Substitutions in a minibinder against a cAMP-dependent regulatory protein

The target is the cAMP-dependent protein-catabolite gene activator and regulatory subunit from Pseudomonadota.

Target sequence: MSNESAELLTPNLILAQTGFFQDLTARQLERIALLSEVQHCNEGQQVYRVGEPASLVYVLVRGMVRLAVGYGERNASAGNMLRRGEVFGWAALTPSCNLRIATATCLTPCSFLAIDGNGLLGLMEQDHTLGYRLMTQLNRIISGTLTAFAGG

Starting binder sequence: DEEEKDKNLKKKFKIQIKLVRKLRLAFIYGYYYSSEEQIEYALELIKQFIDINKKLDKKEEEKDDEDDGDDEDDEEILERLEKK

Backbone model:
């Protein structure tokens, strides 16, 4: 009957297993899930490129993704391998300045949860506990990434 | 009481929104502009982020007694972010 069982993971299940969204209530997860869709990418495909307008934020569900920063072509992507369950594509959550600042490339076949960025920002405005928690976690991820790249 | 708590959470959320914009700028200066001055500016923005979050975490843990002479409320934090 139903094939492709690997894609039967629902947005709710993916979100509940994602550390970025831990400690959210079932209602909060359901509201985020309504903004979400499972997507797939083949090996070698780019999820997004630097300079593109950003509308989606992603959770890596399966596969390996590399983030490349900068315009130099010497191993710019070294050390930026995303693991299962990590959130990426956060430019979609930076109001007023939402252009991609990195290129994301699938190194294997990948599955993602794609979440509408404007929708998630809207939920944050309606639920400030949710907003403070998620944006604080996001900023910690960004600052950790910058420290690693700056040799910190 | 719940209305007051939500008002405080809204302020903290808005501080984080402003911080994400500064961290994005630090990222751009750190990776796309390579002068030593621009890298130092990016590191300064990261230090500001760390300091501000330490203050926000401290207020959350010590909200009953805030007789610290260096206390900075949310309005002062927002003003500092606006200047830089």

All structures and binding outcomes described here are computed predictions, and none has been measured.

The first candidate, carrying glutamate in place of Asp6 and lysine in place of Tyr32, is predicted to bind far worse than the starting design, which remains the reference. Glu6 keeps a hydrogen bond to target His128. Tyr32, however, lies against target Val69, Gly70 and Tyr71 and hydrogen-bonds to the target backbone, whereas lysine only grazes Tyr71. Losing the ring is the likelier cause, although neither substitution is tested alone.

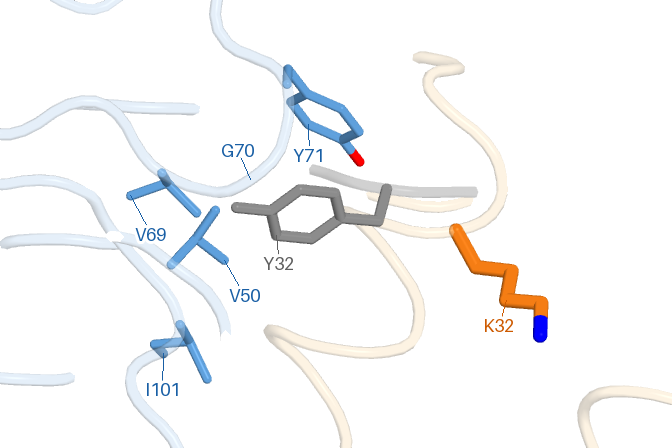
Lysine in place of Tyr32 near target Val69, Gly70, Tyr71 and Ile101, with the old side chain gray, the new one orange and target residues blue. These views use one predicted model apiece and draw its polar contacts as dashes; only those that persist from model to model count as bonds in the text.

With histidine in place of Leu19, the modelled interaction is greatly weakened. Either side chain only brushes target Asn139, so direct contacts do not explain the loss, although packing shifts at binder Val20 and Leu23.

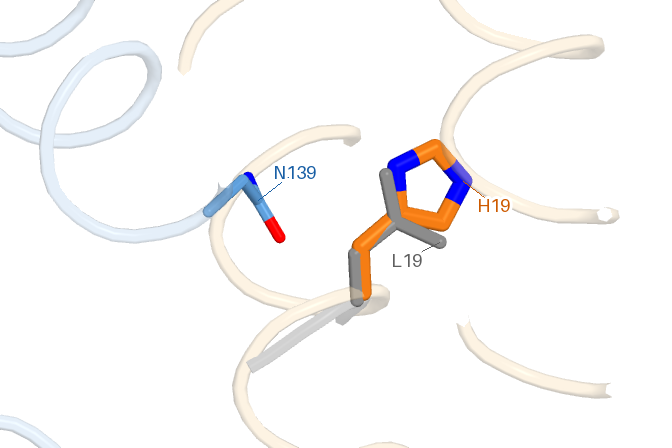
Histidine in place of Leu19, beside target Asn139.

Judged against the reference, asparagine in place of Arg21 with phenylalanine in place of Leu56 confers improved predicted binding. Both original residues scarcely reach the target. Asn21, on the binder's first helix, now hydrogen-bonds to Ser96 in a target loop, while Phe56, on the second helix, rests against target Tyr132. Either contact may account for the gain, and both substitutions pass into the new reference.

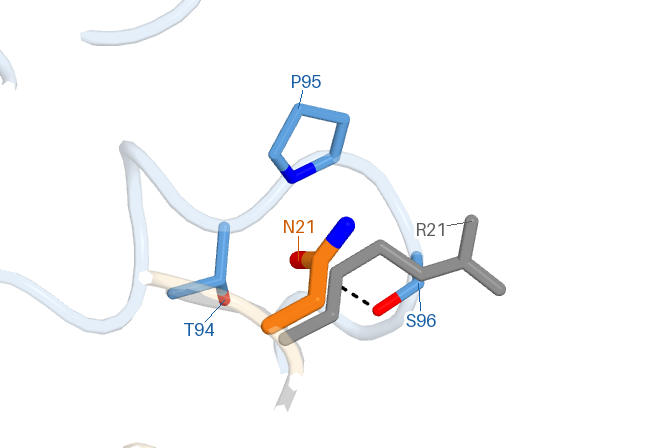
Asparagine in place of Arg21, near target Thr94, Pro95 and Ser96.

Phenylalanine in place of Gln16 with glycine in place of Tyr31 seems to hurt predicted binding severely, and no reliable complex emerges. In the reference, Gln16 sits among target Tyr132, Met135, Thr136 and Asn139, and Tyr31 covers a patch including target Val69 and Phe149. A rigid ring may crowd the first site, while glycine strips the second of its side chain and may loosen the helix.

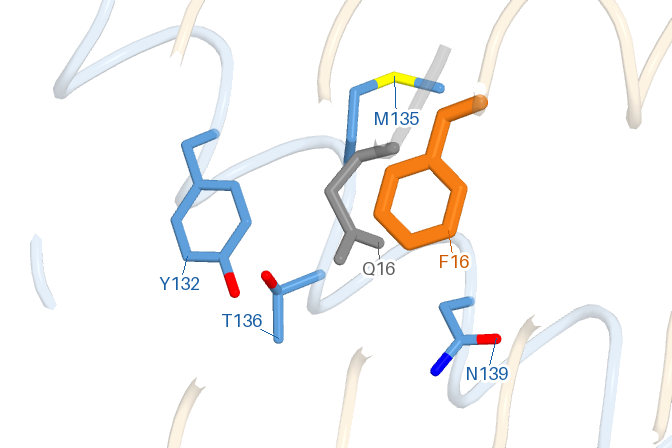
Phenylalanine in place of Gln16, with target Tyr132, Met135, Thr136 and Asn139.

Carrying threonine in place of Lys10, the binder is expected to bind far worse than the reference. Threonine keeps the contact with target His128 and adds a hydrogen bond, but binder Asp6 loses its own bond to that histidine. This exchange, or the poor fit of a β-branched residue in a helix, may be responsible.

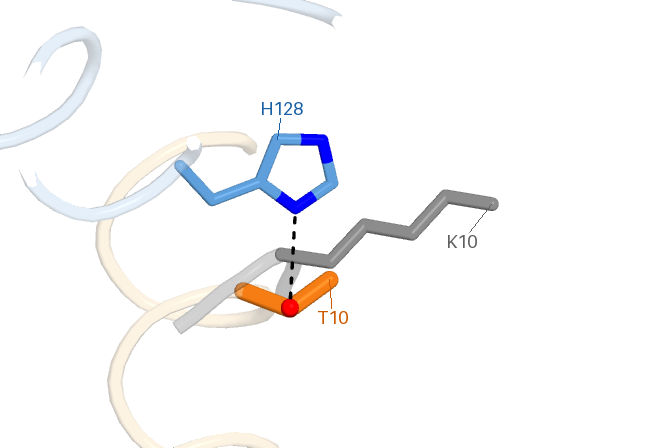
Threonine in place of Lys10, beside target His128.

With asparagine in place of Asp6 and leucine in place of Ala42, the predicted interaction is greatly weakened, and the binder cannot be placed with confidence. Asparagine removes the charge from a hydrogen-bonding partner of target His128, and leucine adds bulk where alanine just reaches target Leu146. Their effects cannot be separated.

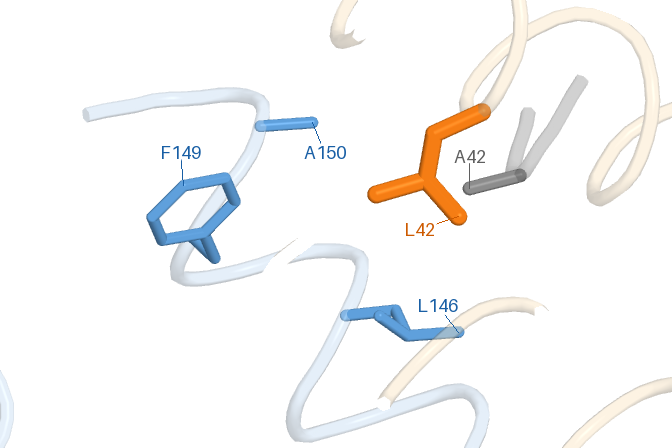
Leucine in place of Ala42, laid onto the reference pose near target Leu146, Phe149 and Ala150.

Relative to the reference, serine in place of Lys10 confers diminished predicted binding, though less severely than threonine. Serine still touches target His128, so the local contact explains little. Both hydroxyl residues favor helices less than lysine does, which suggests a shared cause.

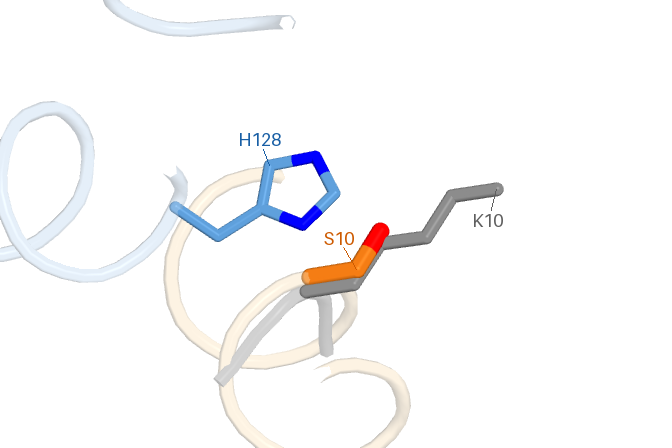
Serine in place of Lys10, beside target His128.

Histidine in place of Lys10 with tyrosine in place of Phe13 appears to hurt greatly in the model. His10 gains a hydrogen bond to target Glu125, and Tyr13 keeps the packing against target Met124, Glu125, Gly131, Tyr132 and Met135 but leaves His128. Burying a hydroxyl there could be costly, although the histidine may equally be at fault.

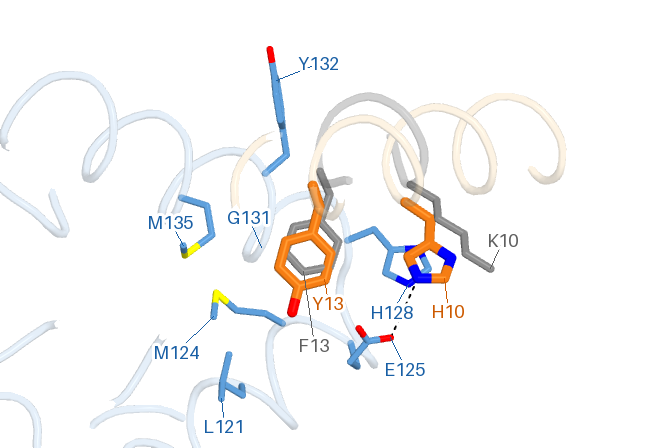
Histidine in place of Lys10 and tyrosine in place of Phe13, near target Met124, Glu125, His128, Tyr132 and Met135.

Carrying methionine in place of Gln16, the binder is predicted to bind better and becomes the reference. Methionine gives up the side-chain hydrogen bond to target Asn139 but keeps the backbone one, along with the packing against target Tyr132, Met135 and Thr136. A flexible, nonpolar chain plausibly suits this site better than an amide or a rigid ring. Binder Arg24 also gains hydrogen bonds to target Thr94 and the backbone of Cys97.

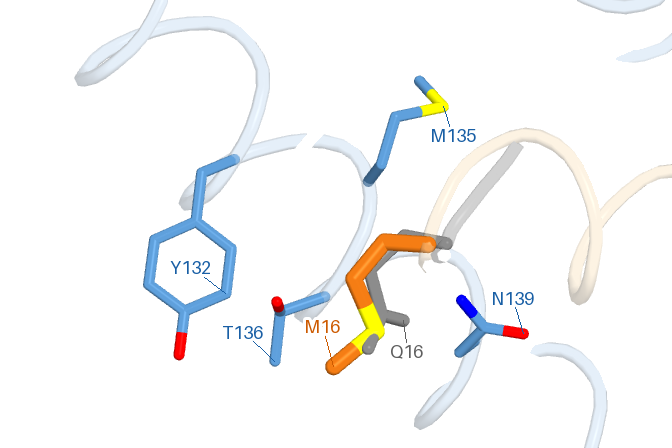
Methionine in place of Gln16, among target Tyr132, Met135, Thr136 and Asn139.

With tyrosine in place of Lys10 and leucine in place of Arg24, the computed interaction is greatly weakened, leaving no dependable binding geometry. Leucine cannot reproduce the arginine's hydrogen bonds to target Thr94 and the backbone of Cys97 and Leu99. That loss is a plausible cause, but the tyrosine, replacing a contact with target His128, may contribute.

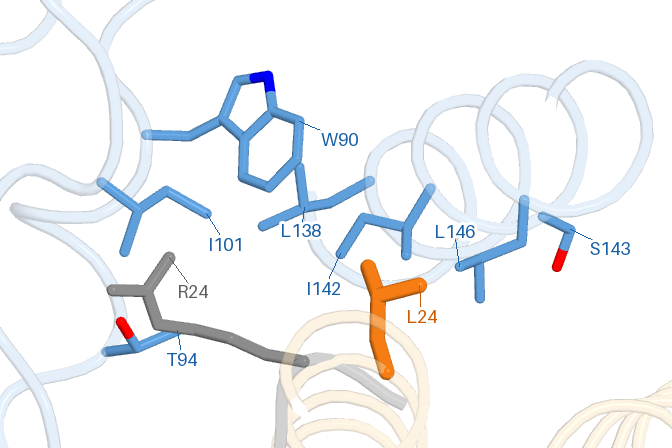
Leucine in place of Arg24, laid onto the reference pose near target Trp90, Thr94, Ile101 and Ile142.

Judged against the reference, glutamate in place of Leu9 with phenylalanine in place of Ile17 improves predicted binding. Glu9 stays against target His128 and turns a packing contact with Thr129 into a hydrogen bond. Phe17 spans target Met135 and Pro95, where isoleucine reaches only the methionine. Aromatic rings pack well against both residue types, but the gain belongs to the pair, which is carried forward.

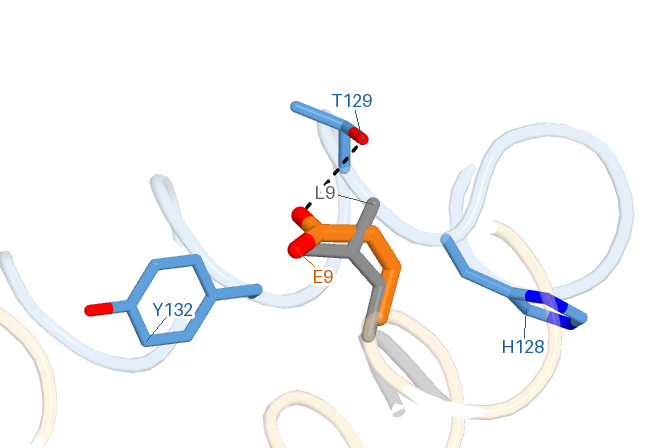
Glutamate in place of Leu9, near target His128, Thr129 and Tyr132.

Isoleucine in place of Leu19 seems to hurt modelled binding badly. Contact with target Asn139 remains marginal, while neighboring binder Val20 loses its backbone hydrogen bond to Asn139 and its contact with target Ile142. Since histidine also fares poorly here, leucine may matter by supporting the binder's own structure.

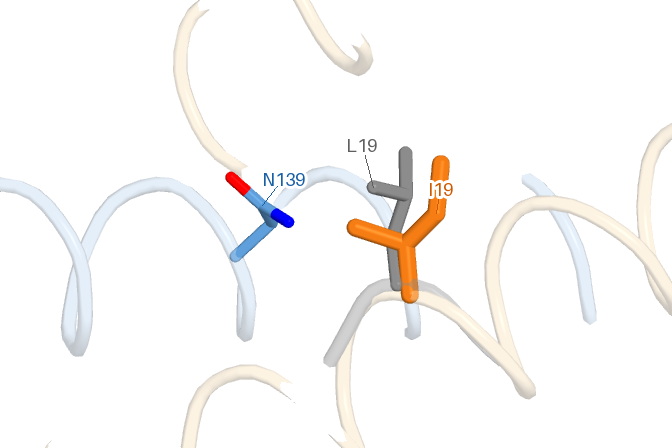
Isoleucine in place of Leu19, beside target Asn139.

Carrying tyrosine in place of Asp6, the candidate is predicted to bind far worse than the reference. The ring lies against target His128 without the aspartate's hydrogen bond. A short carboxylate may suit this site best, a reading consistent with the earlier paired substitutions to glutamate and asparagine.

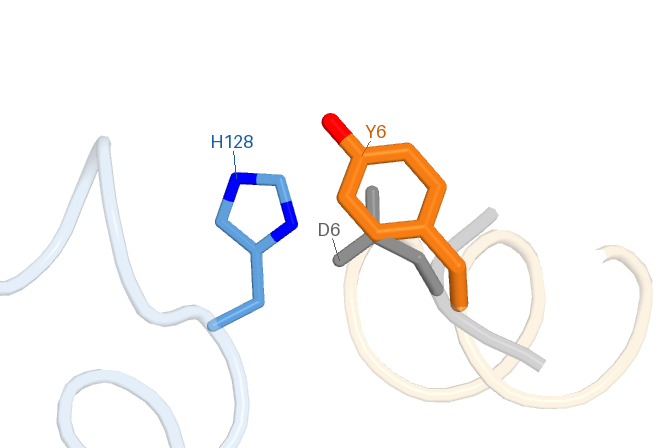
Tyrosine in place of Asp6, beside target His128.

With glutamate in place of Lys10, the predicted interaction is roughly preserved, and the reference keeps its lysine. Contact with target His128 persists, although the salt bridge from binder Lys14 to target Glu125 is lost. Position 10 therefore seems to need a long, flexible, helix-compatible side chain more than a positive charge.

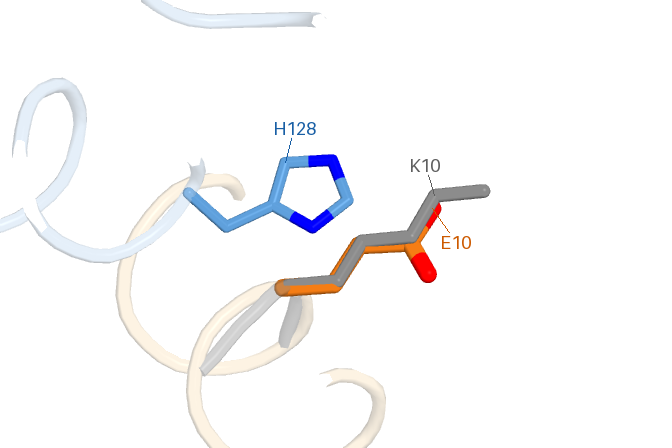
Glutamate in place of Lys10, beside target His128.

Compared with the reference, valine in place of Tyr31 with methionine in place of Asn53 confers sharply diminished predicted binding. Valine retains the contact with target Phe149 and adds Val69, while methionine settles against target Thr136, which asparagine hardly reaches. These local contacts do not explain the decline.

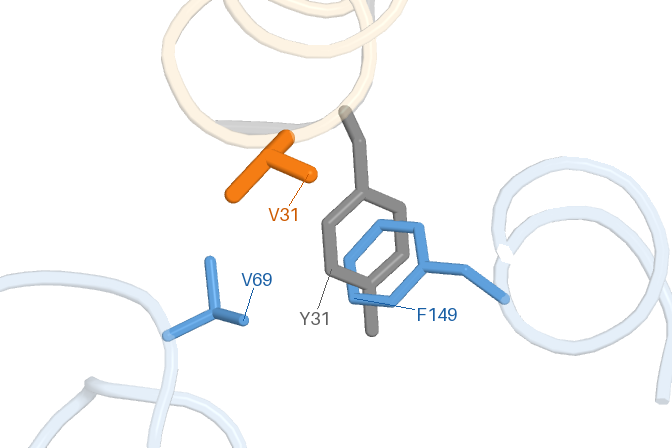
Valine in place of Tyr31, near target Val69 and Phe149.

Tryptophan in place of Leu19 with phenylalanine in place of Leu23 appears very damaging in the prediction, which yields no trustworthy complex. In the reference, Leu23 lies against target Ile142 and Leu19 sits at the margin by target Asn139. Larger rings may crowd the interface or disturb the binder's fold.

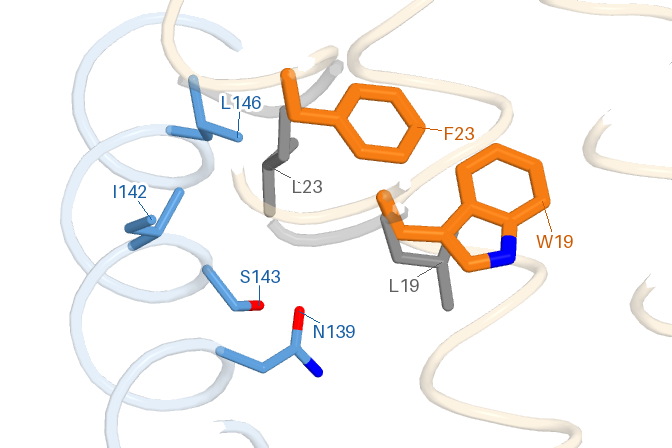
Tryptophan in place of Leu19 and phenylalanine in place of Leu23, with target Asn139, Ile142, Ser143 and Leu146.

Carrying histidine in place of Phe27, the binder is expected to bind far worse than the reference. Histidine keeps contact with target Thr145 and Leu146 but trades Phe149 for Ile142, and binder Arg24 loses its hydrogen bond to target Thr94. The smaller, polar ring probably matches this largely hydrophobic surface poorly.

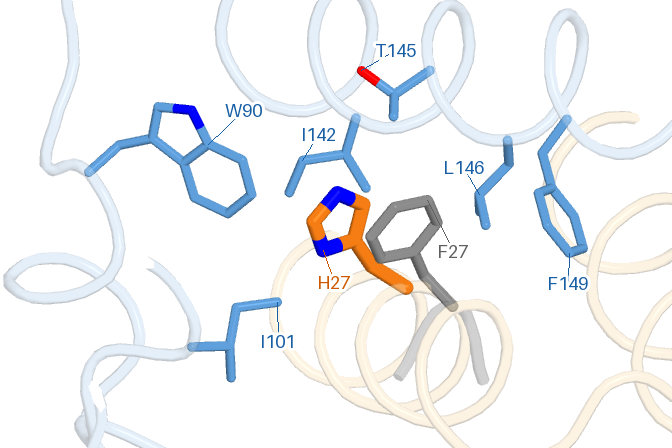
Histidine in place of Phe27, near target Ile142, Thr145, Leu146 and Phe149.

The best design overall carries Glu9, Met16, Phe17, Asn21 and Phe56. It is predicted to bind far better than the starting design, with a confidently modelled interface.

Final binder sequence: DEEEKDKNEKKKFKIMFKLVNKLRLAFIYGYYYSSEEQIEYALELIKQFIDINKKFDKKEEEKDDEDDGDDEDDEEILERLEKK

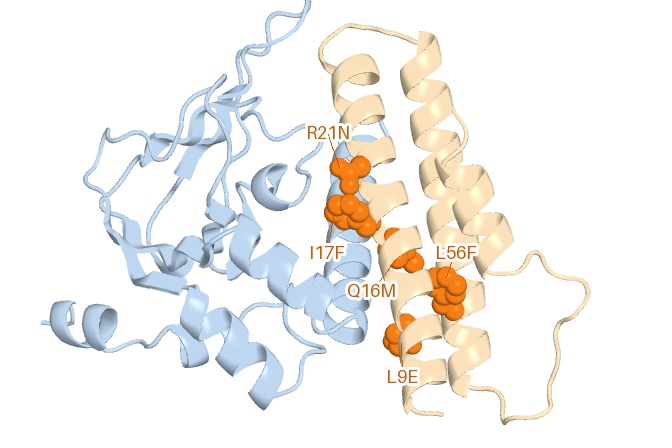
The final complex, with the target pale blue, the binder pale orange and side chains that differ from the start as orange spheres.

The predictions favor a binder whose first helix presents a mostly nonpolar face to the target. Binder Phe13, Met16 and Phe17 gather around target Met135, and Phe56 reaches target Tyr132 from the second helix. Farther along, binder Val20, Leu23 and Phe27 cover the target helix from Leu138 to Phe149, with tyrosines at binder positions 31 and 32 completing the patch. Polar groups are favored where they find partners: binder Asp6 and Glu9 at target His128 and Thr129, and binder Asn21 and Arg24 at the target loop from Thr94 to Leu99. Of the retained substitutions, only Met16 is tested alone.

The predictions also favor lysine or glutamate at binder position 10 and leucine at 19, despite that leucine's slight contact. They disfavor serine or threonine at 10, tyrosine at 6 and histidine at 27. Paired substitutions argue less directly against giving up Arg24, Tyr31 or Tyr32, or placing large rings at 16, 19 and 23.